The target is the UPF0102 protein RHOS4_03930 from Rhodobacterales.

Target sequence: MSGEVSYYAGQTAEEAVARIYDRSGRPVAARRWRGVSGEIDLIAREGAEVIFIEVKKSTSHAAAAARLSRRQMDRIYGAASEFLAGEPRGQLTASRFDVALVDALGRVEIIENAFAA

Starting nanobody (VHH) binder, numbered sequentially along the chain: EVQLVESGGGLVQPGGSLTLSCAASGFISSNQPMAWYRQAPGKKRELVAGIFHGDKTEYMDSVKGRFTISRDNAKNSVYLQMNSLRAEDTAVYYCATPAPGGGSVSPDGDDRVLWGQGTLVTVSS

Here is the predicted structure of the unmutated complex.
Amino acid sequence: MSGEVSYYAGQTAEEAVARIYDRSGRPVAARRWRGVSGEIDLIAREGAEVIFIEVKKSTSHAAAAARLSRRQMDRIYGAASEFLAGEPRGQLTASRFDVALVDALGRVEIIENAFAA
Amino acid sequence: EVQLVESGGGLVQPGGSLTLSCAASGFISSNQPMAWYRQAPGKKRELVAGIFHGDKTEYMDSVKGRFTISRDNAKNSVYLQMNSLRAEDTAVYYCATPAPGGGSVSPDGDDRVLWGQGTLVTVSS
């Protein structure tokens, strides 16, 4: 029972976030995109800009909950670069990293341009 | 907070050489893109050279074979070796990296790019 709830809840978090981006004119281009350097939970587009999204479960929507370790940032930068190589402007494609915090009630807070806090 | 400090600019004769340095304070991932841009008076800021994931490099056509970008991750530094300088290379040179939350060094996302204050290179007889 608990393993099923945990597994099911994890899928719900990513789906909930993807729906928010889709409904807000930022269509999701990829889910769980795997590069050699790591995996990106969701990738969305807003015009020519690419948005790399990390989905985190959190009991808090505080900015500190969006913080990533240096190792996570290394992996995400590498994977992002690998994705961008396939874009028309390549490595010069405008892009950003967002963190989506999802609490136990399924409420989502998106922190755009994350990584500094 | 990351800050970029450029150095090495100056006055040099045509055909001369100069090495620009960019030191970053704070954390810079070894996979994080770094670039040199330049802006001559009355012109748009333009990419000169970039160094990316896996130390892959890109250069604008007019500097290929003359300029070399490199980085030293241990020193949090990026360099631009400029050889065979020409009058048209005169510009303010800027070091760039993604600002917190930014993913690239594209000037199209300027508020997502961290810029240094620039260093002036003058190529003149």
């Amino acid at each position: 029972m608990s393993g099923e709830v945990s597994y099911y809840a994890g899928q719900t978090a990513e789906e909930a976030v993807a729906r928010i981006y889709d409904r807000s004119g930022r269509p999701v281009a990829a889910r769980r995109w795997r590069g050699v350097s790591g995996e990106i939970d969701l990738i969305a587009r807003e015009g020519a800009e690419v948005i790399f999204i990390e989905v985190k479960k959190s009991t808090s929507h505080a900015a500190a909950a969006a913080r990533l370790s240096r190792r996570q940032m290394d992996r995400i930068y590498g994977a992002a670069s690998e994705f961008l190589a396939g874009e028309p402007r390549g490595q010069l494609t405008a892009s950003r990293f967002d963190v989506a915090l999802v609490d136990a009630l399924g409420r989502v807070e998106i922190i755009e341009n994350a990584f500094a806090a | 907070e990351v800050q970029l400090v450029e150095s090495g600019g100056g006055l040099v004769q045509p055909g001369g050489s100069l090495t620009l340095s960019c030191a970053a304070s704070g954390f810079i991932s070894s996979n994080q893109p770094m670039a040199w841009y330049r802006q001559a008076p009355g012109k748009k800021r333009e990419l000169v050279a970039g160094i990316f994931h896996g130390d892959k490099t890109e250069y604008m056509d007019s500097v290929k074979g003359r300029f070399t970008i490199s980085r030293d991750n241990a020193k949090n530094s990026v360099y631009l070796q400029m050889n065979s300088l020409r009058a048209e290379d005169t510009a303010v040179y800027y070091c760039a990296t993604p600002a917190p939350g930014g993913g690239s060094v594209s000037p199209d996302g300027d508020d997502r790019v961290l810029w240094g204050q620039g260093t002036l290179v003058t190529v003149s007889s």

Every structure and effect described here comes from computational prediction, and none has been measured.

## Trial 1: S106T

The CDR3 replacement S106T is predicted to weaken binding. Binder Ser106 hydrogen-bonds to the backbone of target Leu92 and rests against that residue. Threonine keeps the bond but loses the close packing, which may account for the decline in this background. The starting design remains the parent sequence.

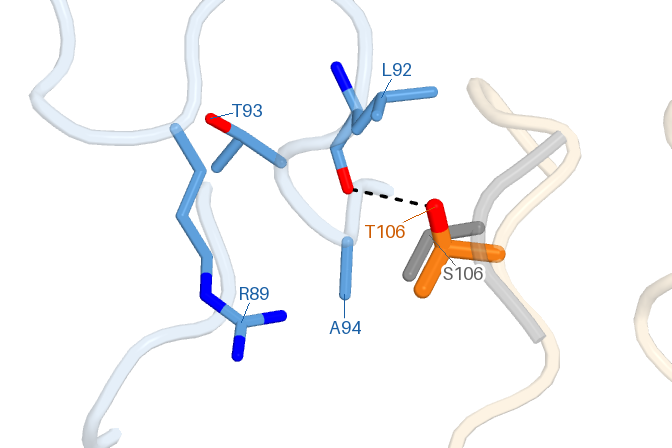
S106T near target Leu92, Thr93 and Ala94, with the old side chain in gray, the new one in orange and target residues in blue. In every panel, a dashed line is a polar contact in that particular model; a bond that most other predictions lack is treated as absent in the text.

## Trial 2: F52W

With F52W in CDR2, computed binding goes up. Both aromatic side chains lie against target Gln91, and the larger indole may cover it better. Binder His53 also gains a hydrogen bond to target Ser81 and contact with Glu82, and the backbone of binder Ser30 bonds to target Asp74, although binder Pro100 leaves target Ala116. F52W enters the parent sequence.

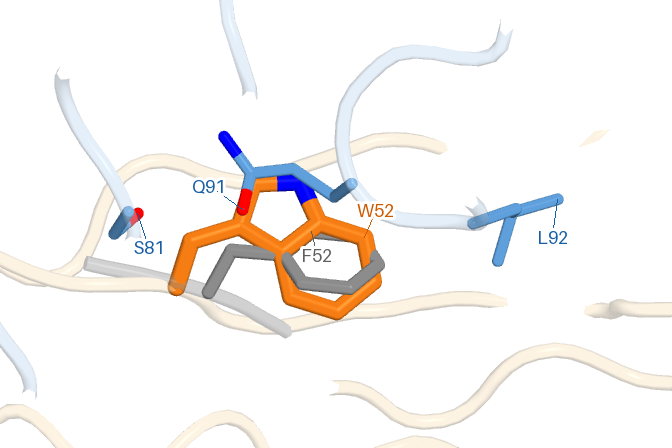
F52W beside target Ser81, Gln91 and Leu92.

## Trial 3: G102Y and G103L

Together, G102Y and G103L in CDR3 are predicted to strengthen binding. Binder Gly102 only grazes the target, whereas Tyr102 lies against target Arg96 and Asn113 and hydrogen-bonds to the latter. Binder Leu103 keeps the glycine's backbone bond with target Ser95 and adds a side chain that nestles among target Phe52, Ile76, Tyr77, Ala80, Arg96, Phe97 and Phe115.

Filling this largely hydrophobic pocket plausibly helps, but the trial does not separate the replacements, and hydrogen bonds elsewhere also rearrange. Both replacements are carried forward.

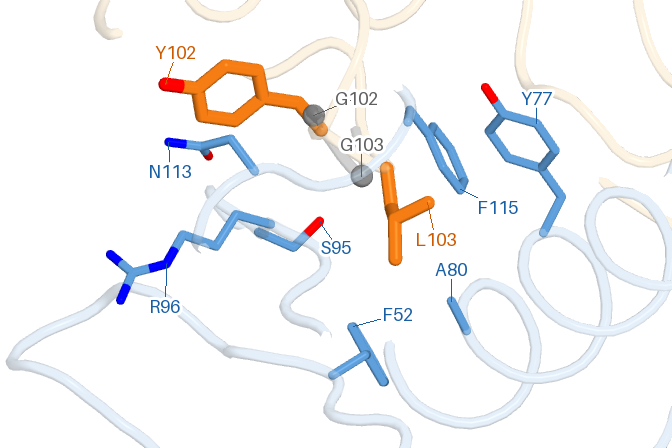
G102Y and G103L among target Phe52, Tyr77, Ala80, Ser95, Arg96, Asn113 and Phe115.

## Trial 4: Y102T and P107F

Combining Y102T and P107F in CDR3 makes the nanobody far less likely to bind, by the model. The short threonine lacks the tyrosine's contacts with target Arg96 and Asn113, and binder Leu103 also loses target Arg96. At binder position 107, proline and phenylalanine alike scarcely reach target Arg89. The lost ring is the more apparent cause, though either replacement could contribute. Neither is kept.

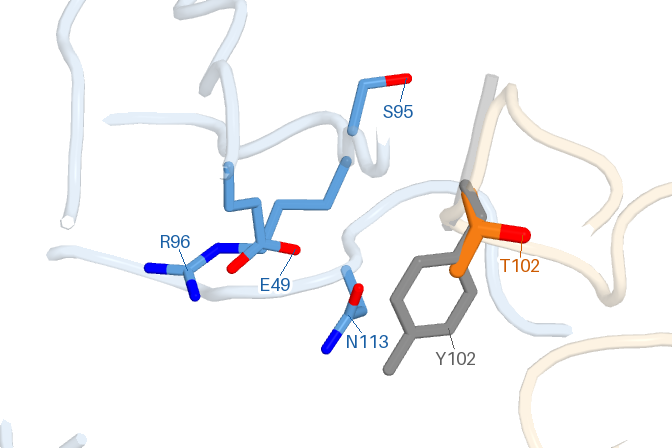
Y102T near target Glu49, Ser95, Arg96 and Asn113.

## Trial 5: P33F and W52H

P33F in CDR1 and W52H in CDR2 are predicted to diminish binding greatly. Binder Pro33 touches target Tyr77, while Phe33 meets target Gln91 instead. Binder His52 still reaches Gln91 and hydrogen-bonds to target Ser81, but binder Ser106 loses its bond to target Leu92. New polar contacts may not make up for removing the rigid proline, the broad indole or both. The parent sequence stands.

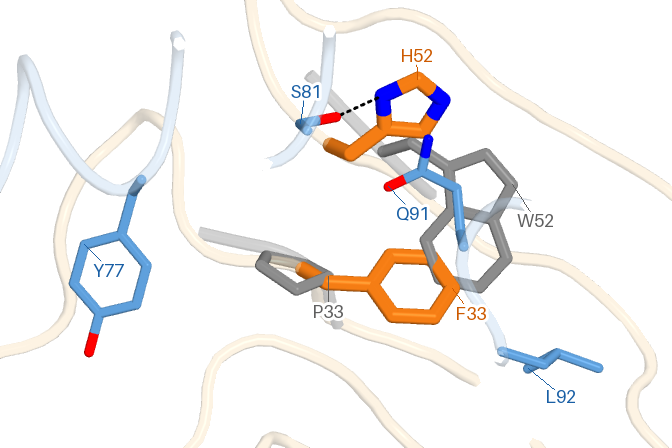
P33F and W52H with target Tyr77, Ser81, Gln91 and Leu92.

## Trial 6: S104G

With S104G in CDR3, computed binding goes down. Binder Ser104 hydrogen-bonds to target Ser95 and the backbone of Thr93. Glycine bonds to Ser95 only through its main chain, while binder Val105 gains a backbone bond with target Gln91. The serine hydroxyl probably anchors the loop better than the more flexible glycine can, and serine is retained.

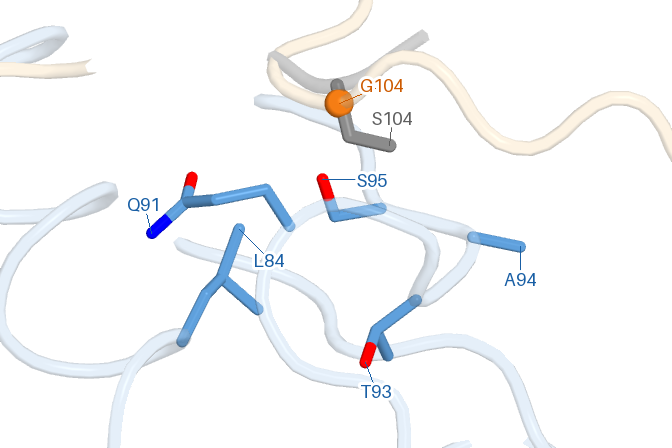
S104G beside target Gln91, Thr93, Ala94 and Ser95.

## Trial 7: S106T

S106T, now made in a parent sequence carrying F52W, G102Y and G103L, is predicted to boost binding. Threonine keeps the serine's contact with target Ala94 but gives up the hydrogen bond to the backbone of target Leu92. Binder Trp52 gains contact with Leu92, and binder Gly101 and Ser104 gain hydrogen bonds to target Asn113 and the Ser95 backbone, respectively. The salt bridge from binder Asp108 to target Arg89 is lost.

These mixed changes do not clearly explain the reversal from trial 1, though the branched side chain may suit the altered loop better. S106T joins the parent sequence.

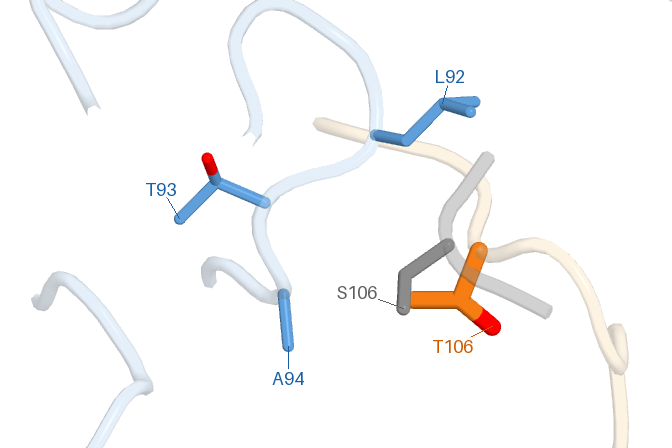
S106T next to target Leu92, Thr93 and Ala94.

## Trial 8: S104Q and R112T

The CDR3 pair S104Q and R112T is predicted to weaken binding sharply. Binder Gln104 trades the serine's hydrogen bonds with target Thr93 and Ser95 for contact with target Leu84 and a bond to Gln91. Binder Arg112 forms a salt bridge with target Glu49, whereas the neutral threonine finds no lasting partner. Either loss could matter, and the pair is dropped.

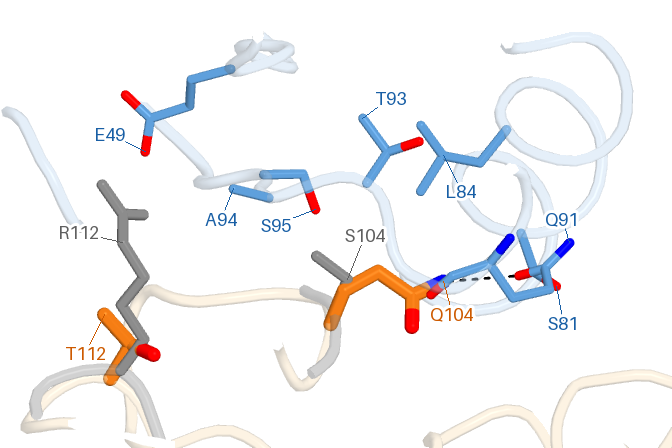
S104Q and R112T with target Glu49, Leu84, Gln91, Thr93 and Ser95.

## Trial 9: P100L

P100L in CDR3 leaves the nanobody much less likely to bind, by the model. Proline only brushes target Phe115, while leucine settles against target Phe115 and Ala117. In CDR2, binder Trp52 loses target Leu92, and binder His53 switches its hydrogen bond from target Glu82 to Ser81. The added local contact does not explain the decline; proline may instead serve to hold CDR3 in shape. It stays in the parent sequence.

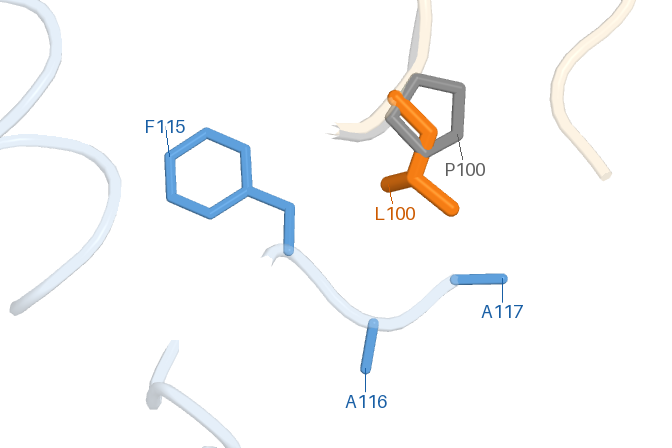
P100L near target Phe115, Ala116 and Ala117.

## Trial 10: S104R

When S104R is made in CDR3, computed binding goes down steeply. Arginine extends to target Ser81, Leu84 and Gln91 and hydrogen-bonds to the last, but the serine's bonds to target Thr93 and Ser95 vanish. Binder Gly101 also loses its bond to target Asn113. A long side chain seems unable to reproduce the close polar fit of serine, which is retained.

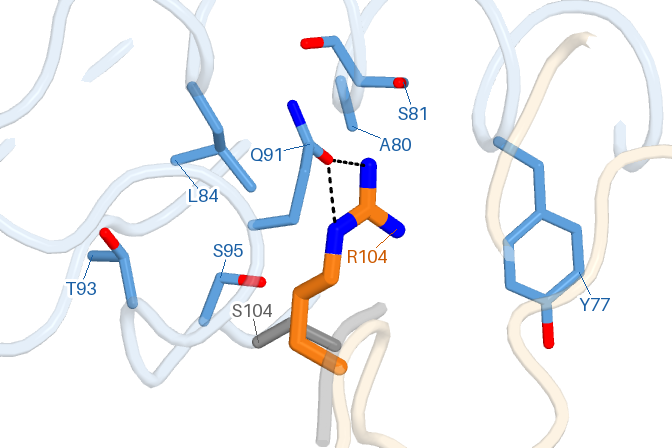
S104R among target Ser81, Leu84, Gln91, Thr93 and Ser95.

## Trial 11: G101N

The CDR3 replacement G101N is predicted to diminish binding. The backbone of binder Gly101 hydrogen-bonds to target Phe97 and Asn113. Asparagine preserves the Phe97 bond, touches Asn113 without bonding to it, and bonds to the backbone of target Ala114. Binder Tyr102 meanwhile loses contact with Asn113, suggesting that the added side chain crowds its neighbor. Glycine is kept.

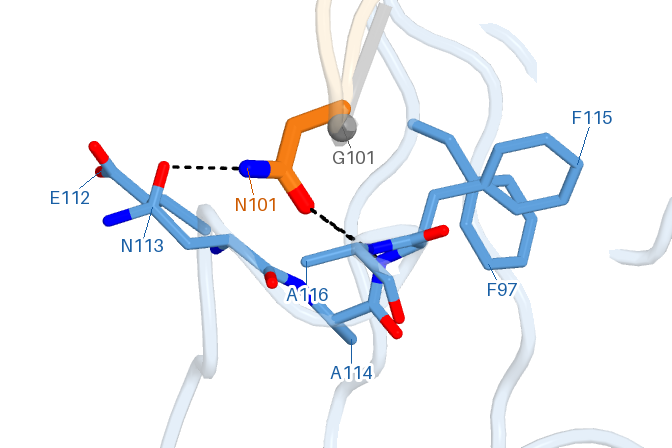
G101N beside target Phe97, Asn113, Ala114 and Phe115.

## Trial 12: L103Y

L103Y in CDR3 is predicted to weaken binding substantially. The backbone bond with target Ser95 survives, but tyrosine gives up the leucine's contacts with target Phe52, Ile76, Arg96 and Phe115, reaching target Leu84 and hydrogen-bonding to Ser81 instead. Its ring is probably too long and its tip too polar for the pocket that leucine fills. The parent sequence is unchanged.

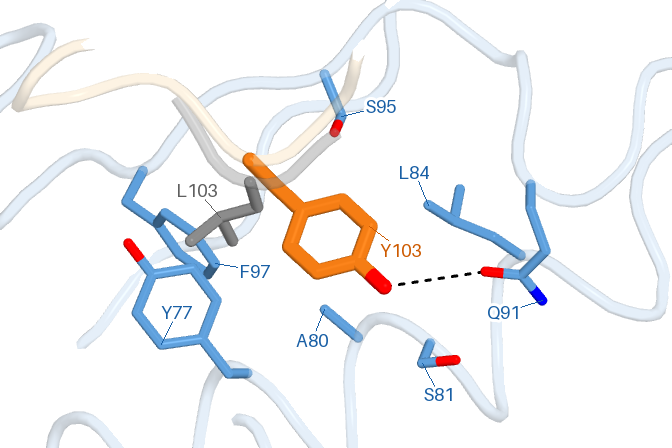
L103Y with target Tyr77, Ala80, Ser81, Leu84, Ser95 and Phe97.

## Trial 13: Q32Y and Y102A

With Q32Y in CDR1 and Y102A in CDR3, the nanobody is far less likely to bind, by the model. Binder Tyr32 keeps the glutamine's contact with target Tyr77 and adds a hydrogen bond to it. Binder Ala102 cannot cover target Arg96 and Asn113 as tyrosine does, and binder Leu103 loses target Ile76. This echoes trial 4, although neither trial isolates position 102. Both replacements are discarded.

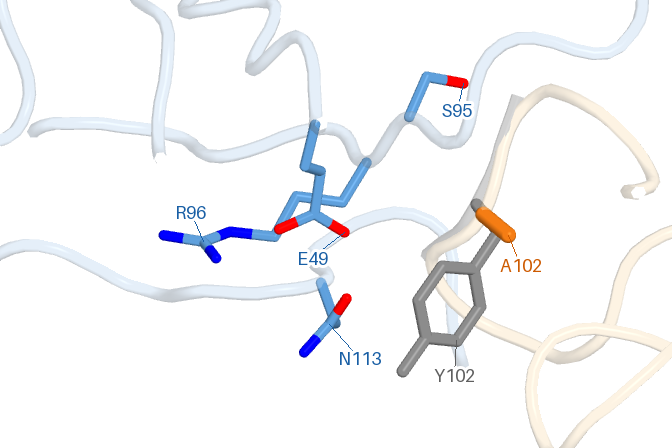
Y102A near target Glu49, Ser95, Arg96 and Asn113.

## Trial 14: Q32K

After Q32K in CDR1, computed binding is essentially unchanged. Lysine leans on target Tyr77 as glutamine does, perhaps because both offer a flexible aliphatic stem. Binder Phe27 and Pro33 lose contact with target Met73 and Tyr77, respectively, at no evident net cost. The parent sequence keeps glutamine.

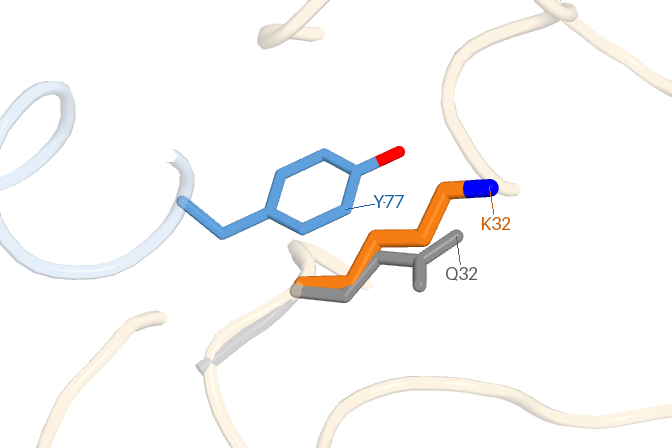
Q32K beside target Tyr77.

## Trial 15: N31R and G101I

N31R in CDR1 with G101I in CDR3 is predicted to diminish binding severely, and the nanobody docks differently. Binder Asn31 hydrogen-bonds to the backbone of target Asp74 and sits against Tyr77 and Gly78, whereas arginine makes no consistent contact. Binder Ile101 loses the glycine's bonds to target Phe97 and Asn113 and merely skims Glu49. Either bulky side chain might dislodge the binder, and neither is carried forward.

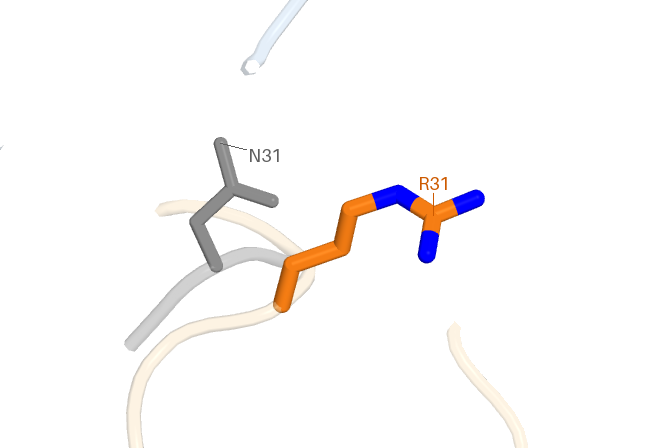
N31R, with the old binder overlaid on the new pose and no target residue near enough to draw.

## Trial 16: S104H

With S104H in CDR3, computed binding goes down markedly. Histidine lies along target Thr93, Ala94 and Ser95, but of the serine's hydrogen bonds it preserves only that to the Ser95 backbone. Binder Leu103 loses target Ala80, and binder Thr106 loses target Ala94, suggesting that the ring unseats the surrounding loop. Serine remains in the parent sequence.

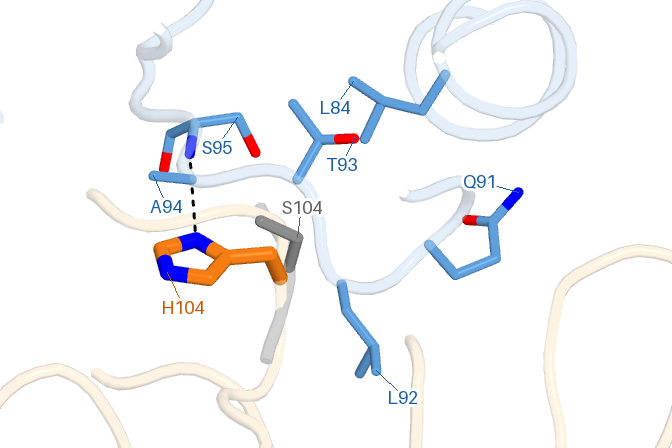
S104H against target Thr93, Ala94 and Ser95.

## Trial 17: G101I and R112G

The CDR3 replacements G101I and R112G are predicted to weaken binding greatly, with the nanobody adopting another pose. The backbone bonds from binder position 101 to target Phe97 and Asn113 disappear, as does the salt bridge from binder Arg112 to target Glu49. G101I also accompanies the changed pose in trial 15, making it a plausible cause, although it is not tested alone. The parent sequence stands.

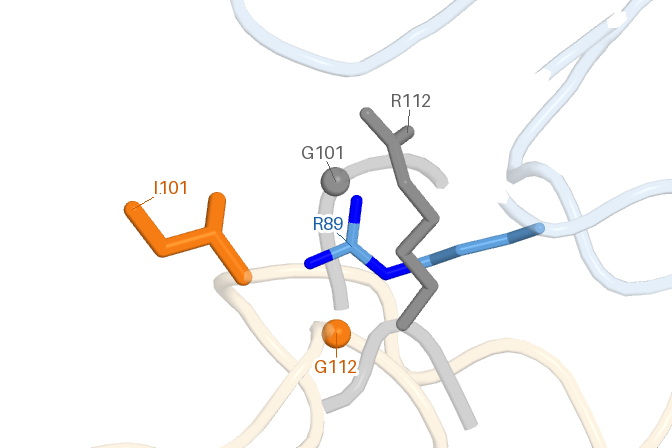
G101I and R112G with target Arg89, the old binder overlaid on the new pose.

## Trial 18: N31Q and Q32F

N31Q and Q32F in CDR1 make the nanobody much less likely to bind, by the model. Binder Phe32 still meets target Tyr77, but binder Gln31 loses the asparagine's bond to target Asp74 and its contacts with Tyr77 and Gly78. Binder Phe27 leaves target Arg70 and Met73, with binder Ile28 taking up the Met73 contact. One or both replacements appear to shift CDR1 on the target helix, and neither is kept.

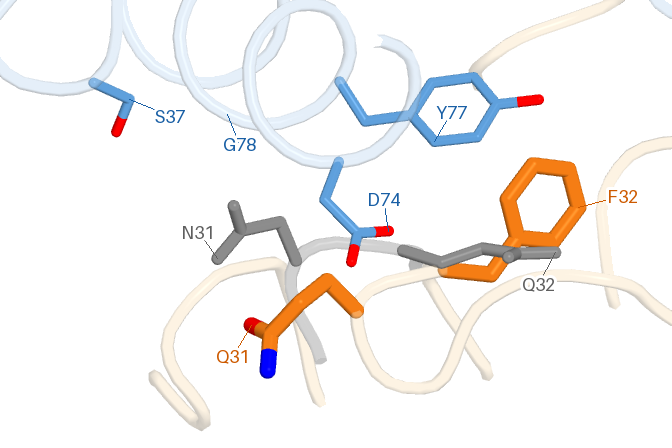
N31Q and Q32F near target Asp74, Tyr77 and Gly78.

## Final design and target preferences

The best design in the series carries F52W, G102Y, G103L and S106T. It has a confidently modelled interface and is predicted to bind far more strongly than the starting design.

Final sequence: EVQLVESGGGLVQPGGSLTLSCAASGFISSNQPMAWYRQAPGKKRELVAGIWHGDKTEYMDSVKGRFTISRDNAKNSVYLQMNSLRAEDTAVYYCATPAPGYLSVTPDGDDRVLWGQGTLVTVSS

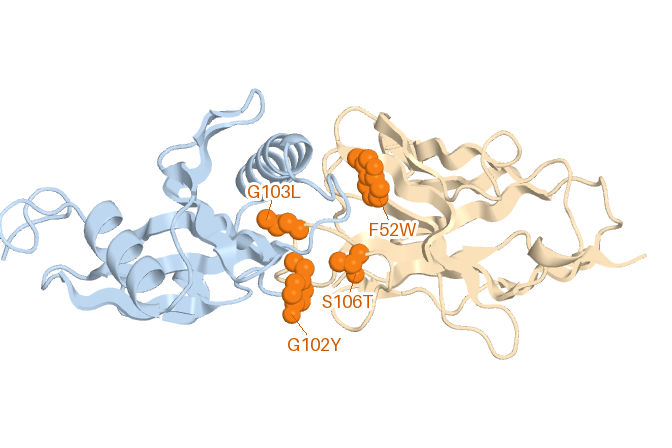
The final complex, with the target in pale blue, the binder in pale orange and side chains that differ from the start as orange spheres.

The predictions favor a CDR3 that pairs its backbone with the target strand at Ser95 and Phe97 while filling the adjacent hydrophobic pocket. In the binder, this means proline at 100, glycine at 101, aliphatic leucine at 103 and the small hydroxyl-bearing serine at 104. Binder Tyr102 over target Arg96 and Asn113, and binder Arg112 opposite target Glu49, also appear useful, though the evidence comes from paired replacements. Threonine at binder position 106 is favored only with the other retained replacements in place.

Outside CDR3, the predictions favor a broad aromatic side chain at binder position 52, against target Gln91 and Leu92. They also favor preserving the fit of binder Phe27, Ser29, Asn31 and Pro33 along the target helix from Arg70 to Gly78, where binder position 32 accepts glutamine or lysine. They argue against adding a side chain at binder position 101, placing tyrosine at 103, enlarging 104 or exchanging the proline at 100 for leucine, even when doing so creates new contacts.